Researcher: The target is a histidine kinase from Pseudonocardiaceae, possibly just one domain of it: MSTTPPSGPLPGPPADPPTPEQRHDELLQRIGGLLLDAAPEDFRRIDLLVRMTVAVQDLALTVYRPDGSTPEVLPPEELTAAFQEMRRVLHQPGRGTWFSCRCVVNAPVRIDITYNFDHDPLFSPPVPAADFARDLEVFPRDEVFLPDWLRAKLAEAATEERNA

The starting design is a 90-residue minibinder: MLIEMTDEEFLAFFEWVEAGLIPVSEESRRNLREMKREFEELRRRGLESKKSYESDRRGSLEFTPLELLKIKIQKRNRRAVLDFVRLYRQ

Modelled complex:
């Protein structure tokens, strides 16, 4: 195997893949576009809360008009896939990925997002503890990166599996 | 539904609408002529989004006026854009 790189540009090497930072920014731009497409053109603020594991996806979208009213806007279906990919992009080997994020669009142009890696996402209604155990099979965490609430979920899942 | 389109595809869309290859109302045609002029000016200015991947825990993005115009074009002309993309990308 083991050919040396060519000394000239022809035939050219493959283009470099996007960095995780570039991929994050591409996804955030797509997410913002989907939100702007879904909202009325006169929106003042969009607030999206995403709670997610591999098994469960909960997107809560609120749109505010300048008069403070909140028209009913359903999250576009494409958002779920975009956030699933963001969980993959932001996955850190041995450190898992985020369980929730909050995305805020303030008119006219700015989107801000924060990702929660370490705190209980507080699903309502609660999800089975097994969902977190299954999530850690896909996005594993070294012991030092398991917060206490997550350790408790894993213990609960193990107890439920023994008693099943 | 937003379609990812290149600048060249937007420019072609405007030309196909003007040529009558994509049917639209006269009002839409007039509005698209105005949006084409704005599109060309904003593209010439060459503004780039301010993007900040600040950490694995947060990020931000400011949409440029051109990016906002692209969204507005599709949002206001959904069927025409879909018809164009289907024909153009054959």
């Amino acid at each position: 195997m083991s050919t040396t790189p060519p000394s000239g540009p022809l035939p050219g090497p493959p283009a470099d893949p996007p960095t995780p930072e570039q991929r994050h920014d591409e996804l955030l731009q797509r997410i913002g576009g989907l939100l702007l497409d879904a909202a009325p053109e006169d929106f003042r603020r969009i607030d999206l809360l995403v709670r997610m594991t591999v098994a469960v996806q909960d997107l809560a979208l609120t749109v505010y008009r300048p008069d403070g009213s909140t028209p009913e806007v359903l999250p576009p279906e494409e958002l779920t896939a975009a956030f699933q990919e963001m969980r993959r992009v932001l996955h850190q080997p041995g450190r898992g990925t985020w369980f929730s994020c909050r995305c805020v669009v303030n008119a006219p142009v700015r989107i801000d997002i924060t990702y929660n890696f370490d705190h209980d996402p507080l699903f309502s209604p609660p999800v089975p503890a097994a969902d977190f155990a299954r999530d850690l099979e896909v996005f594993p965490r070294d012991e030092v990166f398991l917060p206490d609430w997550l350790r408790a979920k894993l213990a609960e899942a193990a107890t439920e599996e023994r008693n099943a | 539904m937003l379609i990812e389109m290149t600048d060249e595809e937007f420019l072609a869309f405007f030309e196909w609408v003007e040529a009558g290859l994509i049917p639209v109302s006269e009002e839409s045609r007039r509005n698209l002529r105005e949006m084409k002029r704005e599109f060309e000016e904003l593209r010439r200015r060459g503004l780039e989004s301010k993007k900040s991947y600040e950490s694995d825990r947060r990020g931000s993005l400011e949409f440029t006026p051109l990016e906002l115009l692209k969204i507005k074009i599709q949002k206001r002309n959904r069927r025409a854009v879909l018809d164009f993309v289907r024909l153009y990308r054959q």

How does it sit on the target?

Modeller: All structures and binding effects here are computed predictions, not measurements. The binder's second strand pairs with a target strand, with Arg57, Gly59, Leu61 and the following loop's Phe63 making backbone hydrogen bonds to target Tyr115, Ile113, Ile111 and Val109. Binder side chains also cover the target helix running from Glu21 to Asp37. This design is the parent for each mutant until a better one replaces it.

Researcher: Binder Phe63 lies against target Gln29, Gly32, Gly33 and Leu36. Does the F63V mutant lose affinity?

Modeller: No, predicted affinity is preserved, and the parent stays. Valine keeps the backbone bond but leaves the helix, touching target Val109 and Ile111 instead. That packing may offset what is lost.

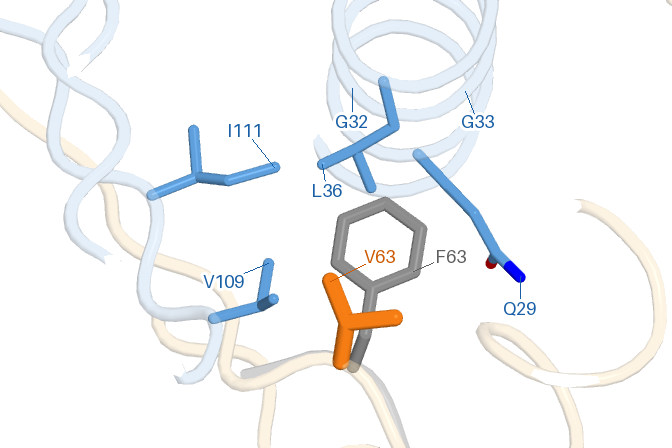
F63V, with the old side chain gray, the new one orange, and target Gln29, Gly32, Gly33, Leu36, Val109 and Ile111 blue. In every panel, a dashed line is a polar contact in that particular model; the text counts only contacts that most of the models share.

Researcher: Binder Gly59 pairs with target Ile113. Is G59H worth synthesizing for tighter binding?

Modeller: No, it is predicted to bind worse. Histidine keeps the pairing and reaches target His24 and Tyr115, but binder Tyr53 loses its hold on target Glu21 and His24. The added ring probably crowds that tyrosine, so glycine stays.

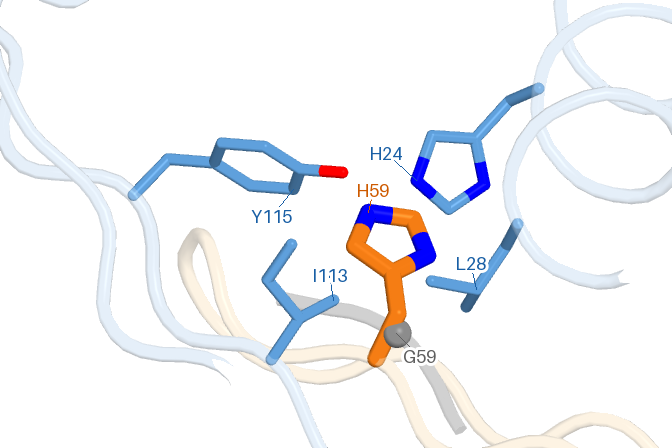
G59H beside target His24, Leu28, Ile113 and Tyr115.

Researcher: Further along the strand, binder Leu61 touches target Leu28, Gln29 and Ile111. Does binding get worse or better with L61V?

Modeller: Neither, by the prediction, and leucine stays. Valine gives up side-chain contact with Ile111 but retains the backbone bond and still meets Leu28 and Gln29, which apparently suffices.

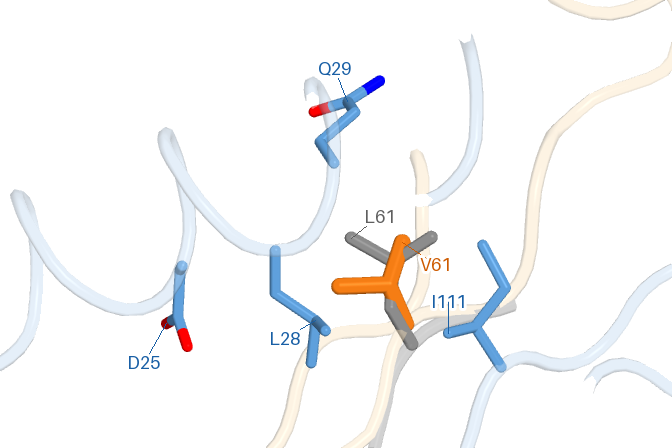
L61V with target Asp25, Leu28, Gln29 and Ile111.

Researcher: Lys36, in the binder's second helix, has no lasting target contact. How does K36R alter the interaction?

Modeller: It leaves the modelled interaction unaltered and is not kept. Arginine also stays clear of the target and carries the same charge, so there is presumably little to change.

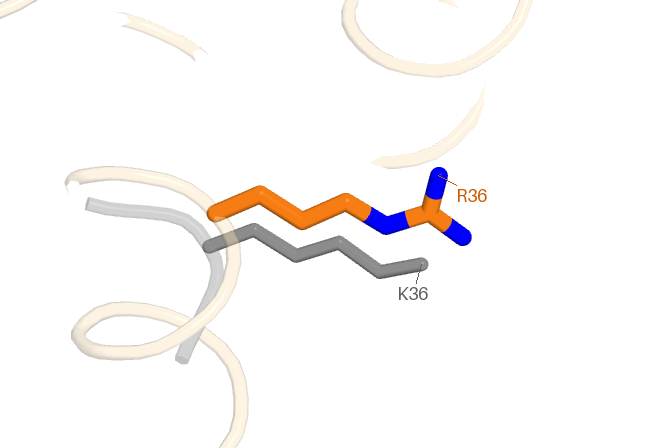
K36R, with no target residue near enough to draw.

Researcher: Binder Asp56, in the loop before the pairing strand, hydrogen-bonds to target Gln92. How does D56L bind compared with the parent?

Modeller: It is predicted to bind more weakly and is dropped. Leucine still touches Gln92 but cannot make the hydrogen bond. A bulky, greasy group may suit neither this loop nor its polar neighbour.

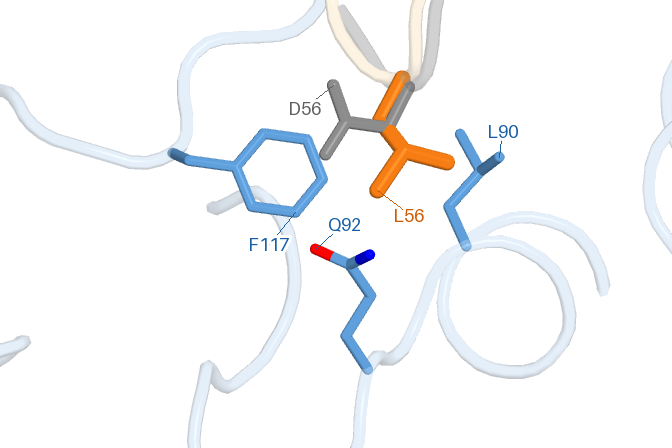
D56L near target Leu90, Gln92 and Phe117.

Researcher: Binder Arg57 pairs with target Tyr115, touches Phe117 and forms a salt bridge with Asp118. Arg78, in the binder's fourth helix, bridges to target Asp37. Does R57L+R78T lose affinity?

Modeller: Yes, a large loss is predicted, and the parent stays. The binder cannot be placed reliably, so its new contacts are unknown. Removing both salt bridges is a plausible cause, but this mutant cannot separate the substitutions.

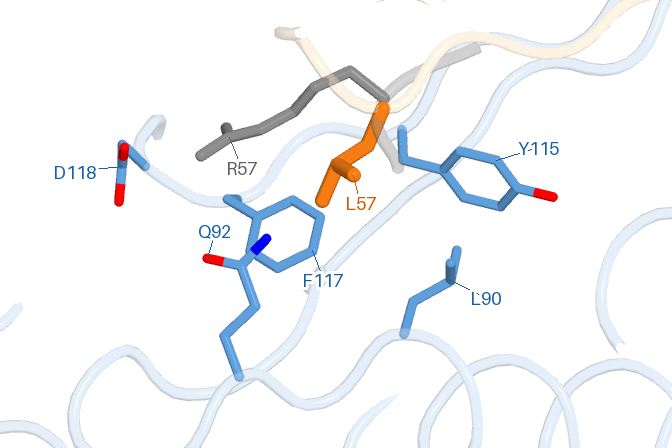
R57L with target Leu90, Gln92, Tyr115, Phe117 and Asp118.

Researcher: L2F+R57L combines that same Arg57 substitution with one at binder Leu2, which rests on target Gly33 and Asp37. Is it worth making for tighter binding?

Modeller: Probably not; computed binding looks unchanged, and neither is kept. Phe2 adds contact with target Leu34, while Leu57 loses the salt bridge but holds the backbone bond and Phe117. This points toward R78T in the previous loss, although Phe2 could be masking a cost of Leu57.

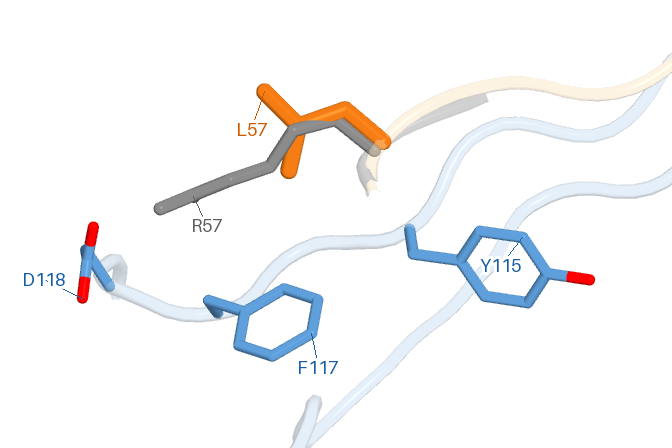
R57L beside target Tyr115, Phe117 and Asp118.

Researcher: Binder Asp56 bonds to target Gln92, and Glu62, on the pairing strand, forms a salt bridge with target Arg110. Is binding worse or better with D56G+E62R?

Modeller: Better, the prediction says, and this becomes the parent. Gly56 only grazes the target, and Arg62 puts a positive charge near Arg110, so the local contacts do not explain the gain. Binder Leu2 does acquire a backbone hydrogen bond to target Asp37. Glycine may let the loop turn in a way leucine could not, but neither substitution can be credited alone.

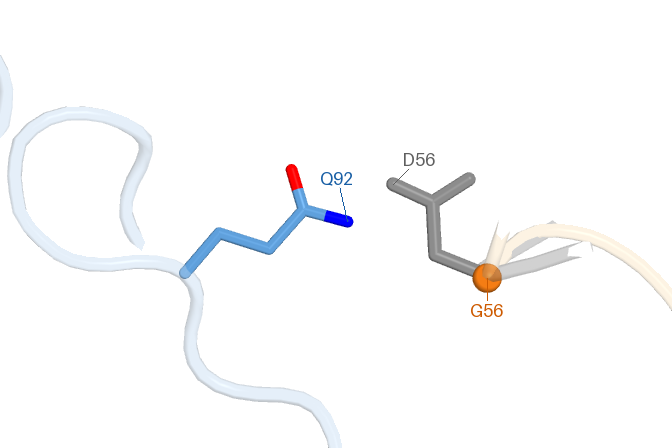
D56G next to target Gln92.

Researcher: Binder Leu61 sits on target Leu28 and Gln29, and Ile71, in the third helix, on target Leu36. How does L61Y+I71V alter the interaction?

Modeller: The modelled interaction is enhanced, and both substitutions join the parent. Tyr61 keeps the same partners and backbone bond, while Val71 touches target Asp37 as well as Leu36. The broad ring may cover the target helix better, or the smaller valine may let the binder settle closer.

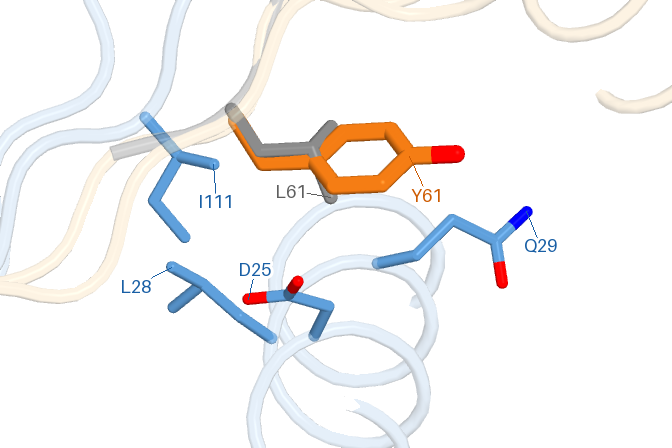
L61Y among target Asp25, Leu28, Gln29 and Ile111.

Researcher: Binder Arg57 now pairs with target Tyr115 and touches Phe117, while Tyr61 covers target Leu28 and Gln29. How does R57I+Y61L compare with the parent?

Modeller: It is predicted to bind far more weakly, so both are discarded. Ile57 keeps its backbone bond but loses Phe117, and Leu61 meets the same residues as tyrosine did. Losing the ring may undo part of the previous gain, and isoleucine may fit poorly, but their shares are unknown.

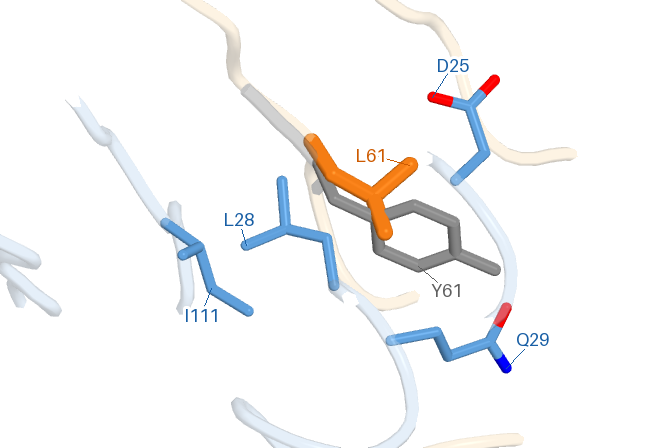
Y61L with target Asp25, Leu28, Gln29 and Ile111.

Researcher: Binder Met1 makes a backbone hydrogen bond to target Asp37, and Arg58, on the pairing strand, just brushes target Ile113, Thr114 and Tyr115. Does M1R+R58F lose affinity?

Modeller: Yes, predicted affinity falls sharply, and the parent stands. Arg1 keeps the backbone bond and Phe58 skims the same residues, so the contacts leave this drop unexplained.

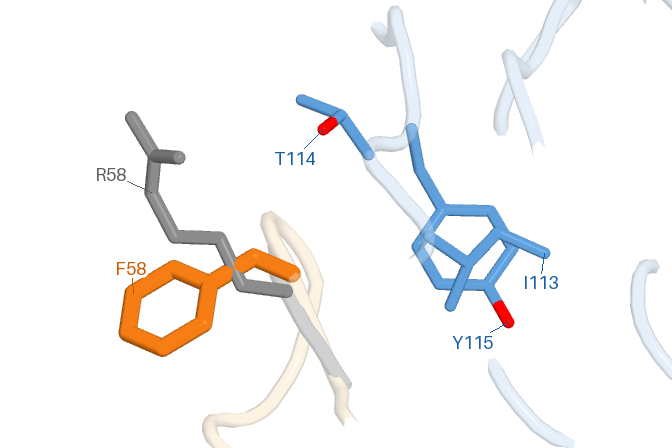
R58F alongside target Ile113, Thr114 and Tyr115.

Researcher: Tyr53, on the binder's first strand, nestles against target Glu21, His24 and Leu90, and binder Tyr61 against Leu28 and Gln29. Is Y53R+Y61F worth synthesizing?

Modeller: No, it is expected to bind much worse, and both tyrosines stay. Arg53 finds no stable partner. Phe61 keeps its contacts and adds packing with target Ile111, but binder Phe63 slips off Gln29 and Gly33. Lost aromatic packing at position 53 seems the likelier cause, though the missing hydroxyl at 61 may contribute.

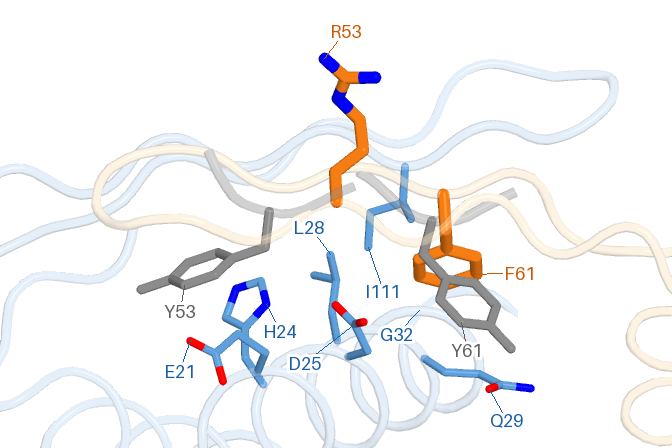
Y53R+Y61F with target Glu21, His24, Leu28, Gln29 and Ile111.

Researcher: Arg45, in the binder's second helix, makes no persistent contact with the target. Does binding get worse or better with R45Q?

Modeller: Better, as computed, and Gln45 is carried forward. Glutamine does not engage the target either, so the contacts offer no explanation. Removing a positive charge might act indirectly, through the binder's own fold.

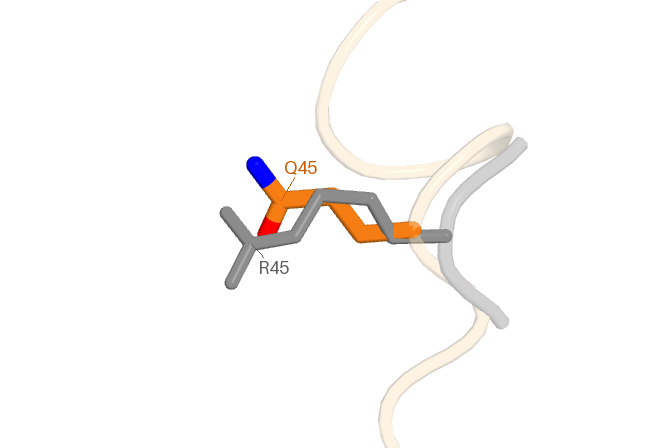
R45Q, with no target residue within drawing range.

Researcher: Binder Glu4 forms a salt bridge with target Arg30, and binder Phe63 contacts Gln29, Gly32, Gly33, Leu36 and Val109. What does E4Q+F63W do to the interaction?

Modeller: The predicted interaction is diminished, and neither is kept. Gln4 lets go of the target. Trp63 leaves Gln29 and Gly33 and reaches target Val105, Arg110 and Ile111, while binder Leu2 loses Arg30 and Leu34. The lost charge pair may loosen the binder's N-terminus, or the larger ring may shift it along the helix.

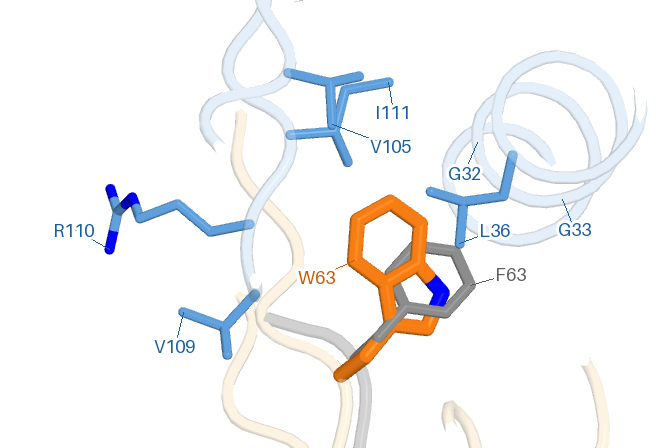
F63W amid target Gly32, Gly33, Leu36, Val105, Val109, Arg110 and Ile111.

Researcher: Binder Met1 now lightly touches target Asp37 and Glu78, while binder Arg78 holds its salt bridge to Asp37. How does M1K+R78Y bind relative to the parent?

Modeller: Far more weakly, according to the prediction, so the parent is unchanged. Lys1 is as peripheral as methionine was, and Tyr78 makes no lasting contact. Both mutants that replace Arg78 fare very badly, which suggests the bridge to Asp37 matters, although neither isolates it.

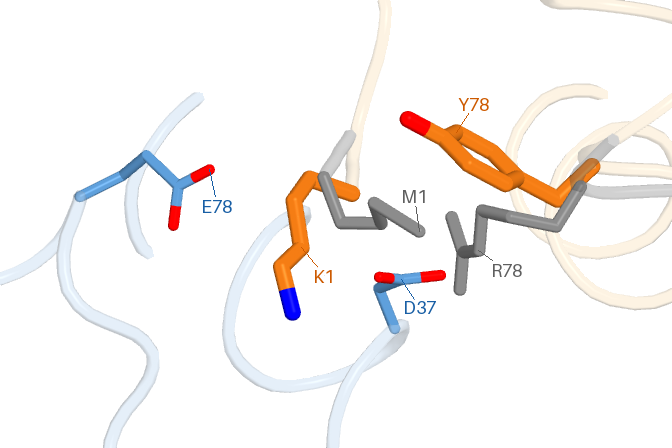
M1K+R78Y near target Asp37 and Glu78.

Researcher: Binder Arg57 pairs with target Tyr115. Lys75, in the binder's third helix, touches target Asp37 and hydrogen-bonds to the backbone of Leu36 and Ala39. Does R57N+K75R lose affinity?

Modeller: Yes, the computed loss is large, and both are rejected. Asn57 keeps the pairing. Arg75 bonds to the backbone of Asp37 and Ala39 and gains a salt bridge with target Glu41, while binder Arg58 and Arg62 lose their packing on the target strand. Lysine may cap the end of the target helix more neatly, or asparagine, a poor strand former, may unsettle the binder's strand.

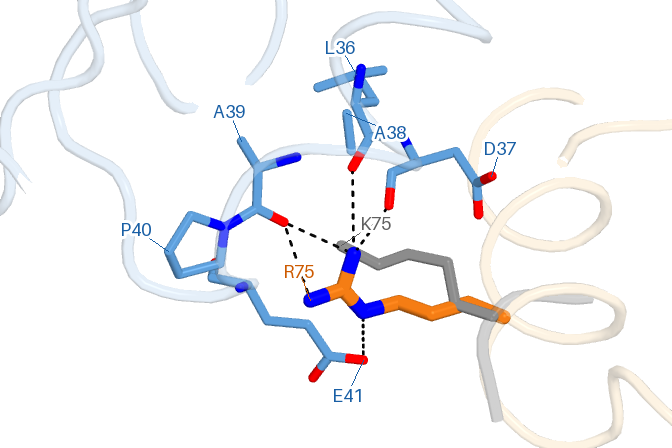
K75R with target Leu36, Asp37, Ala39 and Glu41.

Researcher: Which design comes out best overall?

Modeller: The one carrying R45Q+D56G+L61Y+E62R+I71V, which is predicted to bind far better than the start, with a confidently modelled interface: MLIEMTDEEFLAFFEWVEAGLIPVSEESRRNLREMKREFEELRRQGLESKKSYESGRRGSYRFTPLELLKVKIQKRNRRAVLDFVRLYRQ

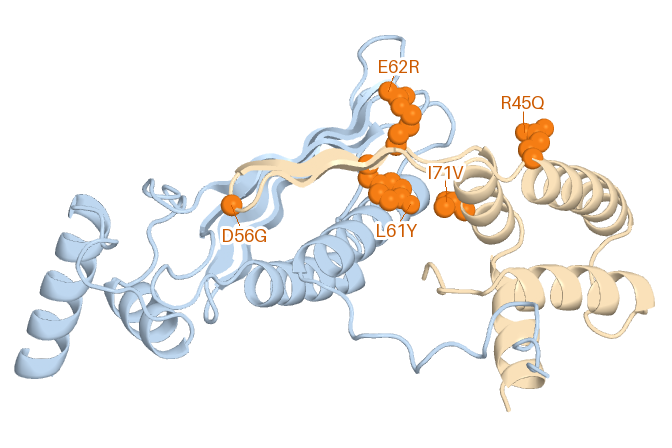
The final complex, with the target pale blue, the binder pale orange and side chains that differ from the start as orange spheres.

Researcher: What does this target want from a binder?

Modeller: The predictions favor a strand paired along target Val109 to Tyr115, with side chains covering the neighbouring helix. On the binder, that means Tyr53 against target Glu21, His24 and Leu90, glycine at 59 to leave it room, and tyrosine at 61 over Leu28 and Gln29, accompanied by Val71. Position 63 accepts phenylalanine or valine, at least in the starting design.

Around that core, they favor keeping binder Glu4 opposite target Arg30, Lys75 at the end of the target helix, and Arg78 opposite Asp37, though this evidence comes from paired substitutions. Gly56 with Arg62 is also preferred, as is Gln45, for reasons the contacts do not reveal.

They argue against histidine at 59, leucine at 56, and the combinations that put arginine at 53, isoleucine or asparagine at 57, phenylalanine at 58 or tryptophan at 63. A new contact is no assurance of tighter predicted binding when existing ones are displaced.